# A minibinder against an AsnC-type protein, one variant at a time

## The starting design

The starting design is a 74-residue minibinder that rests one helix and one strand against an HTH AsnC-type domain-containing protein from Acidipropionibacterium. All structures and effects on binding described here are computed, not measured in a laboratory.

Target sequence: MARGEGLDSADRRLLAALAADGRAKLSALAQTTGMCVSTVQNRVRKLEEAGVIAGYRALVDPAAVGRPISAFVEIYAEPDDEDGVPEILEGIEEVTACWSVAGEATHLVKISVADAQALDHVLSRIRAAVRTRTRITMVLRTHFERSAAATTPDQ

Starting binder sequence: GPPVITIIYLDGLTAEDLTPRERAMVAMIIRSAQREGNDVTITISRYSEDEVRIEAEITDGGRWVYEANIVLER

Here is the predicted structure of the unmutated complex.
């Protein structure tokens, strides 16, 4: 299966089953899809090689690992510094997402931290490396997050 | 001169109305401004019946370099 070719119905059933349960065994996938185990294994491998399955990750509750505070950080990088921001931020464990955005801010970043001291530490690292203005908006409550239906869902 | 620290309490609030976590947040914002010799204005207002909003602006020579809008679940 190459990029530029459509997914067939068997592939879509496998993707839906894996999106619902990333730990599904090949035998369970075979039962659900009506294919033999060897066919399921081969199709899953091809979907992985083609990048249709981008990967597998545990969904971890940040509060359970001691990072109950989530915040969005707007970064207002100067033009000369803008291209370097994502590389610097990629090295910071508390930063879980980074986007280039349209508008006055150049980047939007999501962080998860333990407390005020950890927040200050992360922001200090960002400012020291990028010399940027920052605007922080605390997440009060996450009502839901999910991904597109044809990819690994964010549950 | 030393950096100017301004804390403004609105909506009938006082310093006694902040939780320990909220006080820690305010302290860390002030410490951040002091490390760089910047001025800071912090406004404490009512977000809901039980929650407060901490708004902060740190400025360097009149230009903002840090803004925060923080509400901590109580």

The binder's fourth strand pairs with a target strand: Val65, Glu67 and Asn69 form backbone hydrogen bonds with target Thr134, Ile136 and Met138. At one end, binder Trp64 lies against target Tyr76 and its neighbours. At the other, binder Ile70 and Leu72 meet target Met138, while binder Tyr47 and Val71 meet target Leu140.

The binder's first helix faces a target helix. Binder Met25 and Met28 sit around target Ala116, and binder Arg35 forms a salt bridge with target Asp120. Each trial is compared with the parent sequence, meaning the best design so far.

## Trial 1: leucine 72 to glutamate

Changing leucine 72 to glutamate is predicted to weaken binding. Leu72, in the loop after the fourth strand, rests on target Met138, and the variant has no reliable bound arrangement. A carboxylate is probably a poor partner for methionine's nonpolar side chain. Leucine stays.

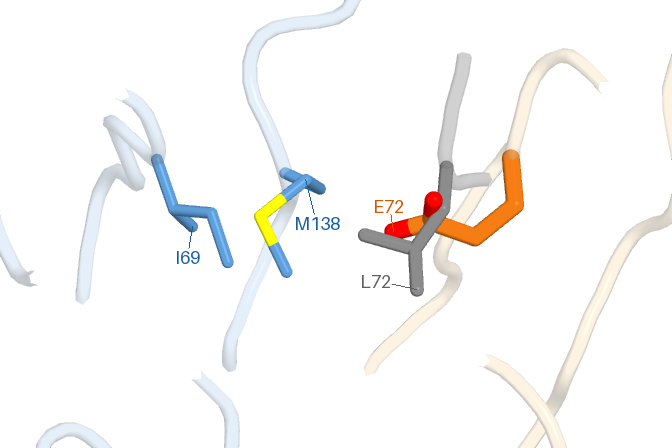
Leucine 72 (gray) to glutamate (orange), overlaid on the parent's pose, with target Ile69 and Met138 in blue. The close-ups each come from a single predicted structure, whose polar contacts are dashed; a bond that most other predictions lack is treated as absent in the text.

## Trial 2: alanine 68 to phenylalanine

After alanine 68 is changed to phenylalanine, predicted binding improves greatly. On the fourth strand, Ala68 only grazes target Ile136, whereas Phe68 lies against both Ile136 and Leu123. The ring plausibly fills a hydrophobic gap between the target's strand and helix. Other contacts shift too, including a new salt bridge from binder Glu36 to target Arg131. Phe68 is carried forward.

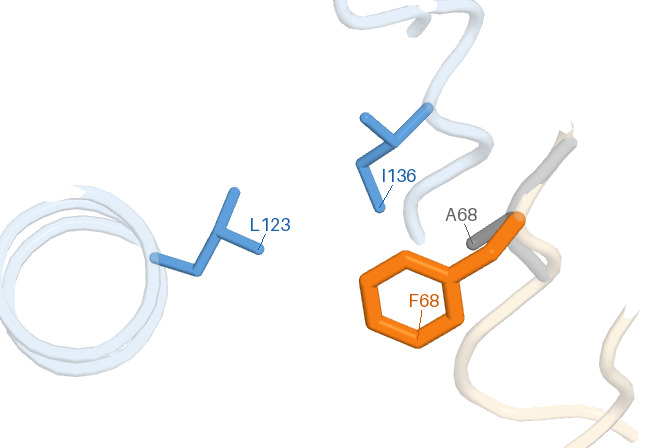
Alanine 68 to phenylalanine, with target Leu123 and Ile136.

## Trial 3: isoleucine 70 to tyrosine

Built into the parent sequence, isoleucine 70 to tyrosine sharply loosens modelled binding. Ile70 contacts target Met138 from the same face of the strand as Phe68, and the tyrosine variant cannot be placed with confidence. This site may lack room for a long ring with a polar tip. Isoleucine is retained.

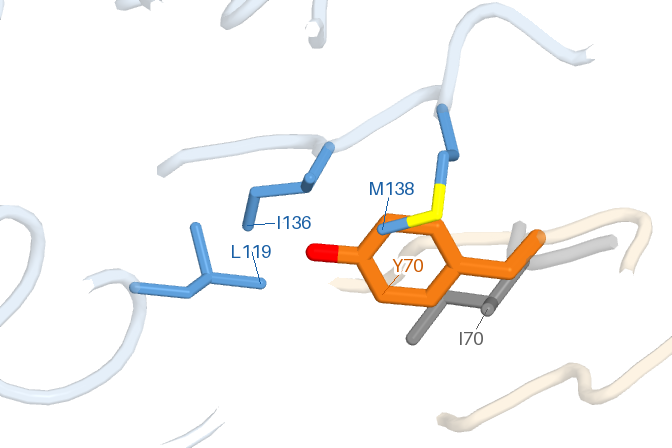
Isoleucine 70 to tyrosine, overlaid on the parent's pose, with target Leu119, Ile136 and Met138.

## Trial 4: glutamate 51 to tryptophan

The computed interface for glutamate 51 to tryptophan is far worse than that of the parent sequence. There, Glu51 reaches from a loop to touch target Leu140 and pair with target Arg141. Tryptophan removes the charge and adds considerable bulk. The variant's placement is too uncertain to show the cause, though crowding is plausible. Glutamate stays.

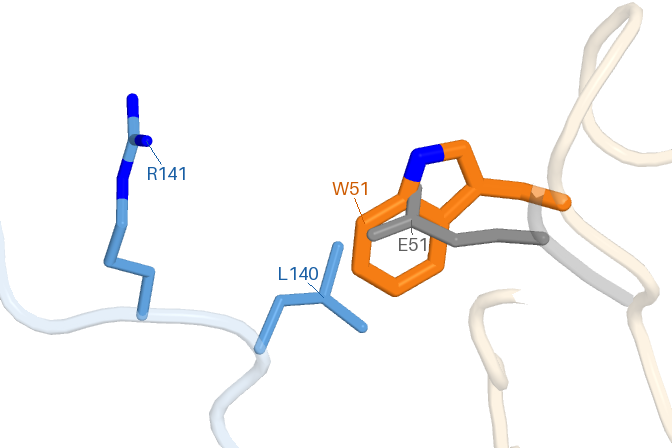
Glutamate 51 to tryptophan, with target Leu140 and Arg141.

## Trial 5: tyrosine 47 to isoleucine

With tyrosine 47 changed to isoleucine, the target is predicted to be engaged far less well. The loop residue Tyr47 lies against target Leu140, and no dependable complex emerges for the variant. Isoleucine is hydrophobic, but its short, branched shape may not reproduce the reach of a flat ring. Tyrosine is kept.

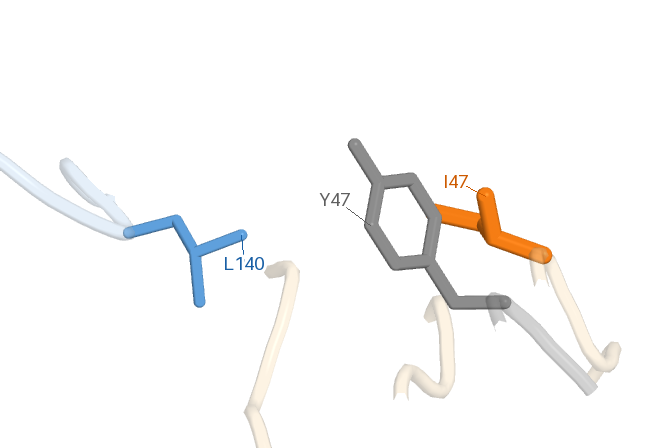
Tyrosine 47 to isoleucine, with target Leu140.

## Trial 6: leucine 72 to serine

The leucine 72 to serine variant has a much lower estimated affinity than the parent sequence. Its position on the target is unresolved. Small, polar serine presumably cannot cover target Met138 as leucine does, suggesting that charge was not the only difficulty with glutamate here. The substitution is dropped.

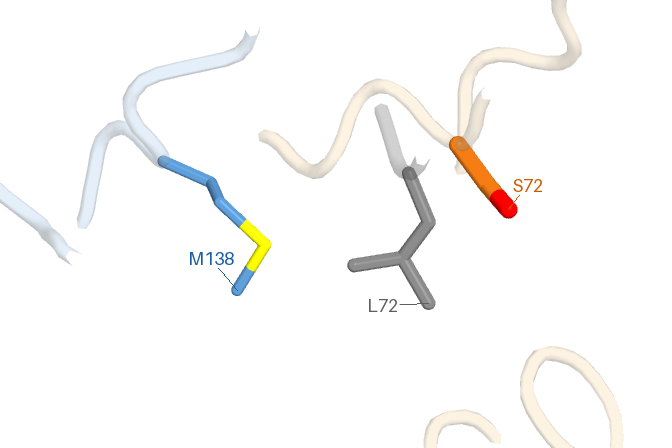
Leucine 72 to serine, overlaid on the parent's pose, with target Met138.

## Trial 7: asparagine 69 to lysine and isoleucine 70 to valine

Together, asparagine 69 to lysine and isoleucine 70 to valine are predicted to weaken binding severely. Asn69 pairs its backbone with target Ile136 and Met138 and leans on Thr137, while Ile70 touches Met138. Lysine adds length and charge, and valine removes a little nonpolar surface. No trustworthy complex results, and neither substitution can be blamed alone. Both are dropped.

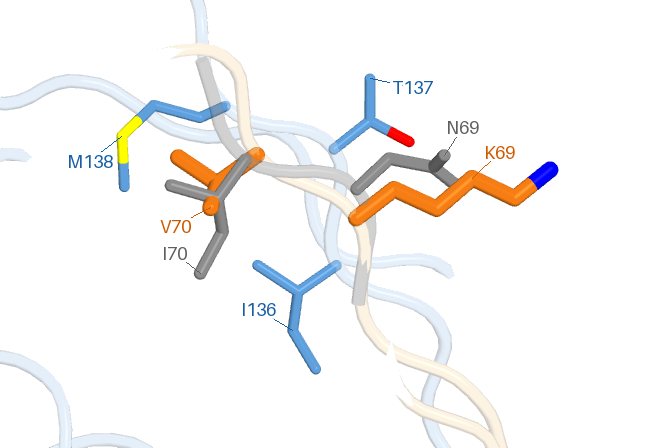
Asparagine 69 to lysine and isoleucine 70 to valine, overlaid on the parent's pose, with target Ile136, Thr137 and Met138.

## Trial 8: asparagine 69 to aspartate

Predicted binding deteriorates greatly after asparagine 69 is changed to aspartate. The variant has no well-defined position on the target, although the two side chains are nearly the same size. Negative charge, or loss of the amide's hydrogen bond donor, may unsettle the strand pairing near target Thr137. Asparagine stays.

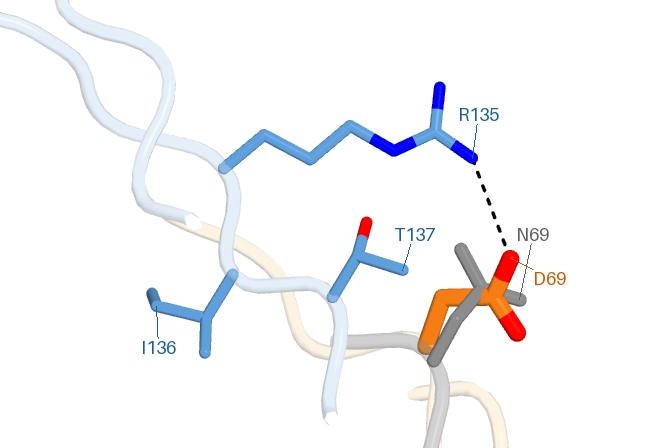
Asparagine 69 to aspartate, with target Arg135, Ile136 and Thr137.

## Trial 9: leucine 72 to glycine

Introduced into the parent sequence, leucine 72 to glycine greatly loosens computed binding. Glycine offers target Met138 no side chain and makes the loop more flexible, and the variant's placement is uncertain. Glutamate, serine and glycine all remove leucine's hydrophobic surface, which is the simplest shared explanation. Leucine remains.

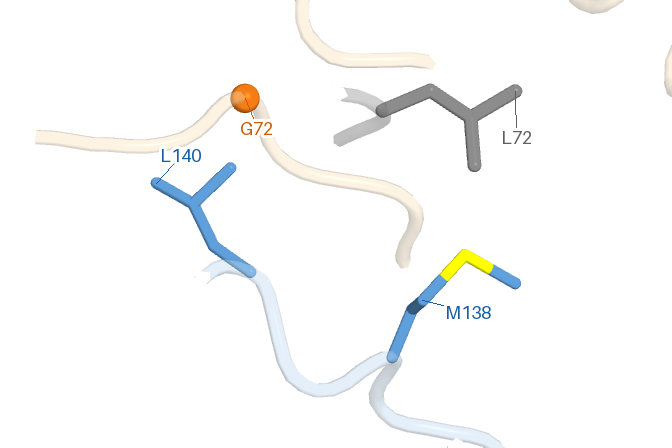
Leucine 72 to glycine, overlaid on the parent's pose, with target Met138 and Leu140.

## Trial 10: asparagine 69 to serine

For asparagine 69 to serine, the modelled interface is far poorer than that of the parent sequence. Again no reliable complex appears. Serine is neutral, so charge alone cannot explain this position's sensitivity. Asparagine's particular fit beside target Thr137 may matter, but the contacts do not settle why. Asparagine is retained.

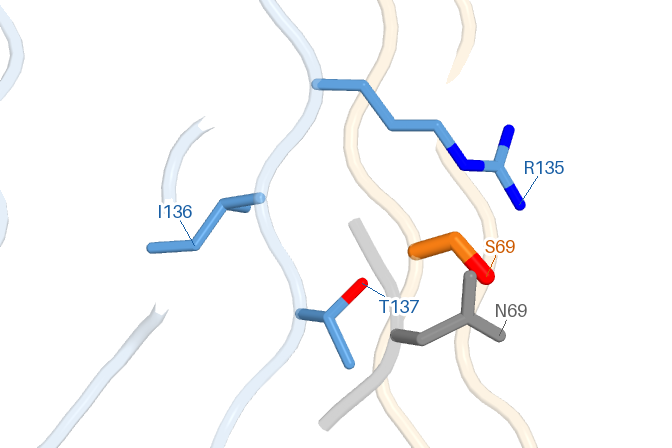
Asparagine 69 to serine, with target Arg135, Ile136 and Thr137.

## Trial 11: tryptophan 64 to glutamate

With tryptophan 64 changed to glutamate, the binder is expected to engage the target less well. On the fourth strand, Trp64 spans target Tyr76, Arg133, Thr134 and Arg135. Glu64 touches only Arg133, with which it forms a salt bridge. That pairing apparently does not repay the cost of replacing a nonpolar surface with a charge. Tryptophan stays.

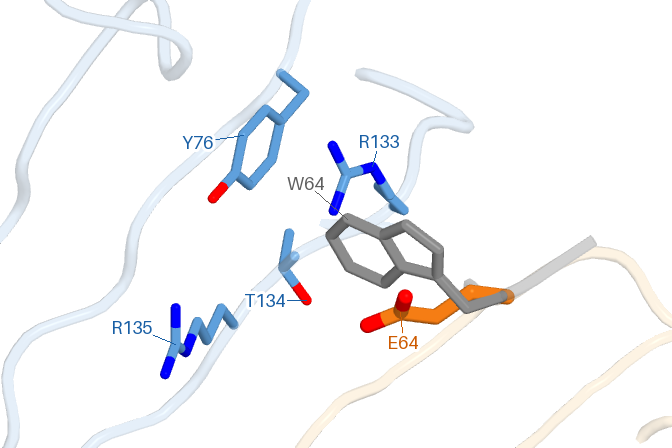
Tryptophan 64 to glutamate, with target Tyr76, Arg133, Thr134 and Arg135.

## Trial 12: tryptophan 64 to isoleucine

The estimated affinity of the tryptophan 64 to isoleucine variant is close to that of the parent sequence. Ile64 also touches only target Arg133, and binder Glu67 switches its salt bridge from target Arg135 to Arg133. Set beside the glutamate result, this suggests that nonpolar character or suitability for a strand matters more here than broad coverage. The parent sequence is unchanged.

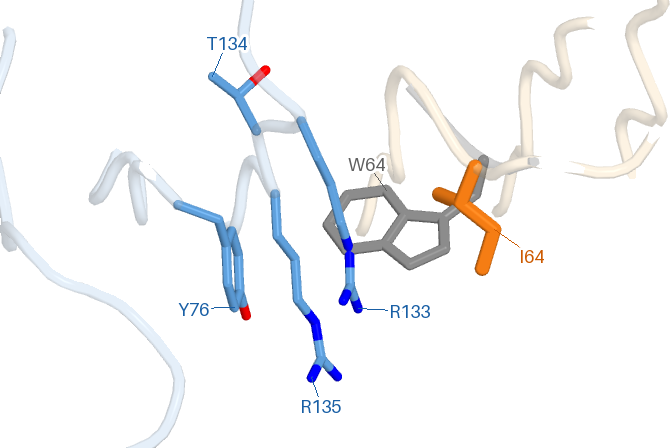
Tryptophan 64 to isoleucine, with target Tyr76, Arg133, Thr134 and Arg135.

## Trial 13: serine 32 to glutamine

Changing serine 32 to glutamine is predicted to strengthen binding. On the first helix, Ser32 hardly reaches target Asp120. Gln32 forms hydrogen bonds with both the backbone and side chain of Asp120, and with target Ser124. The extra length seems to bring a polar group within range of these partners. Gln32 is carried forward.

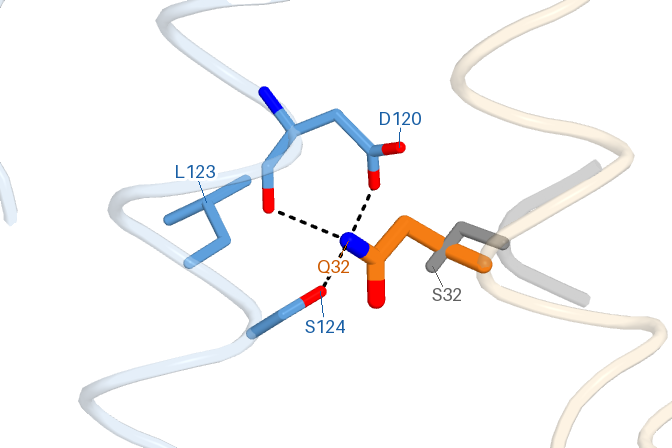
Serine 32 to glutamine, with target Asp120, Leu123 and Ser124.

## Trial 14: methionine 28 to serine

Modelled binding deteriorates sharply after methionine 28 is changed to serine. Met28, a helical turn from position 32, nestles against target Ala116, Leu119 and Asp120. The variant cannot be positioned reliably, and serine probably leaves a gap between the two helices. Methionine is kept.

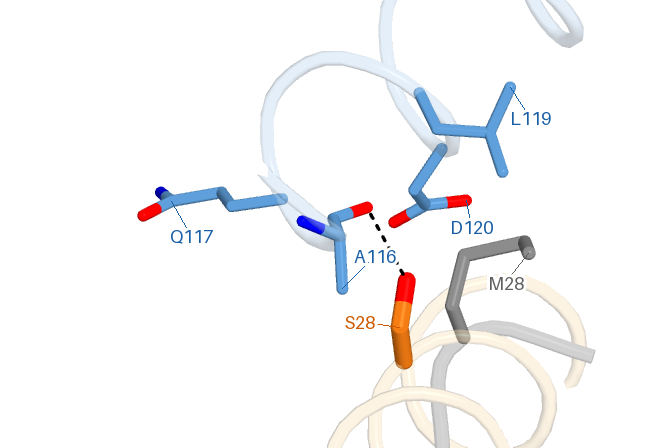
Methionine 28 to serine, with target Ala116, Gln117, Leu119 and Asp120.

## Trial 15: methionine 25 to phenylalanine and glutamine 32 to arginine

Made together, methionine 25 to phenylalanine and glutamine 32 to arginine tighten predicted binding. In the parent sequence, Met25 on the first helix contacts only target Ala116. Phe25 also reaches target Ile69, Leu119 and Met138. Arg32 keeps hydrogen bonds to target Ser124 and the Asp120 backbone, forms a salt bridge with Asp120 and lies along Leu123.

Nearby, binder Arg31 loses its salt bridge to target Asp120, Arg35 its hydrogen bond to target Ser124, and Glu36 its packing against target Arg127. Wider hydrophobic contact and the new charge pairing could each help, but this trial does not separate them. Both substitutions are carried forward.

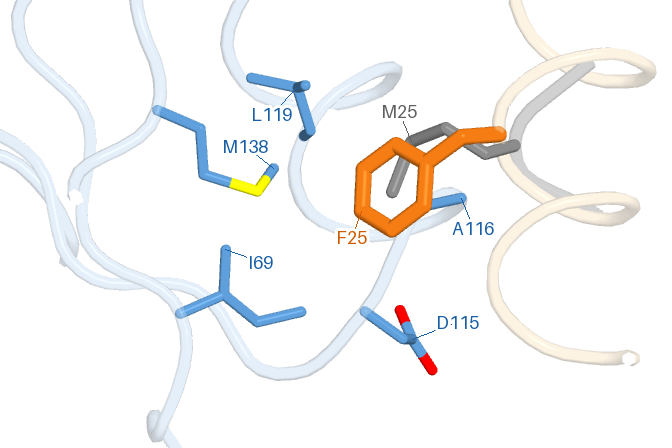
Methionine 25 to phenylalanine, with target Ile69, Asp115, Ala116, Leu119 and Met138.

## Trial 16: arginine 35 to asparagine

The computed interface for arginine 35 to asparagine is about as good as that of the parent sequence. This helix position gives up its salt bridge with target Asp120, and Asn35 makes no persistent contact. The bridge may be dispensable because binder Arg32 already pairs with that aspartate. Arg35 stays.

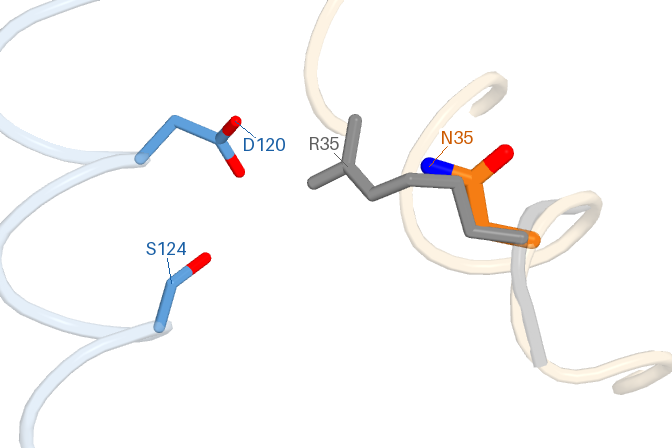
Arginine 35 to asparagine, with target Asp120 and Ser124.

## Trial 17: glutamate 51 to leucine and valine 71 to serine

With glutamate 51 changed to leucine and valine 71 to serine, the target is predicted to be engaged about as well as by the parent sequence. Both are loop positions. Leu51 still touches target Leu140 but cannot pair with Arg141. Ser71 only brushes target Met138 and Leu140, where valine rested on Leu140, and binder Leu72 gains contact with target Ile69.

The effects may be small or may cancel. Either way, the Glu51 salt bridge looks nonessential here, which points toward bulk as tryptophan's difficulty. Neither substitution is kept.

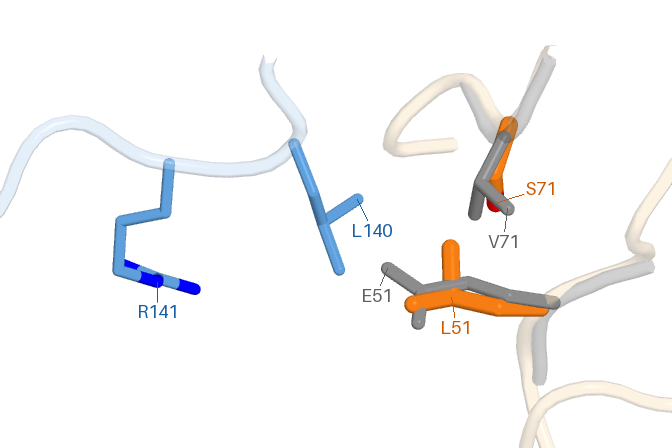
Glutamate 51 to leucine and valine 71 to serine, with target Leu140 and Arg141.

## The final design

The best design in the series comes from trial 15 and is predicted to bind far better than the start. It differs from the start by Phe25, Arg32 and Phe68.

Final binder sequence: GPPVITIIYLDGLTAEDLTPRERAFVAMIIRRAQREGNDVTITISRYSEDEVRIEAEITDGGRWVYEFNIVLER

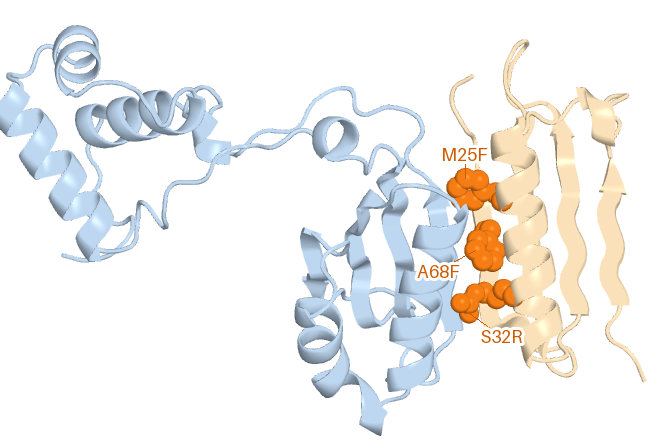
The whole final complex, with the target pale blue, the binder pale orange and side chains that differ from the start as orange spheres.

## What this target wants from a binder

The predictions favor a strand paired with target Thr134 through Met138, supported by well-fitted side chains. On the binder, these are Phe68 against target Leu123 and Ile136, Asn69 beside target Thr137, aliphatic Ile70 and Leu72 on target Met138, and aromatic Tyr47 on target Leu140.

On the binder's helix, they favor hydrophobic Met28 and a long hydrogen bond donor at position 32 that reaches target Asp120 and Ser124. Arg32 together with Phe25 is the best combination tried.

Binder position 35 tolerates asparagine, 64 tolerates isoleucine, and 51 and 71 accept leucine and serine as a pair. The predictions argue against small or charged residues at 72, serine at 28, isoleucine at 47, glutamate at 64, aspartate or serine at 69, and bulky rings at 51 or 70.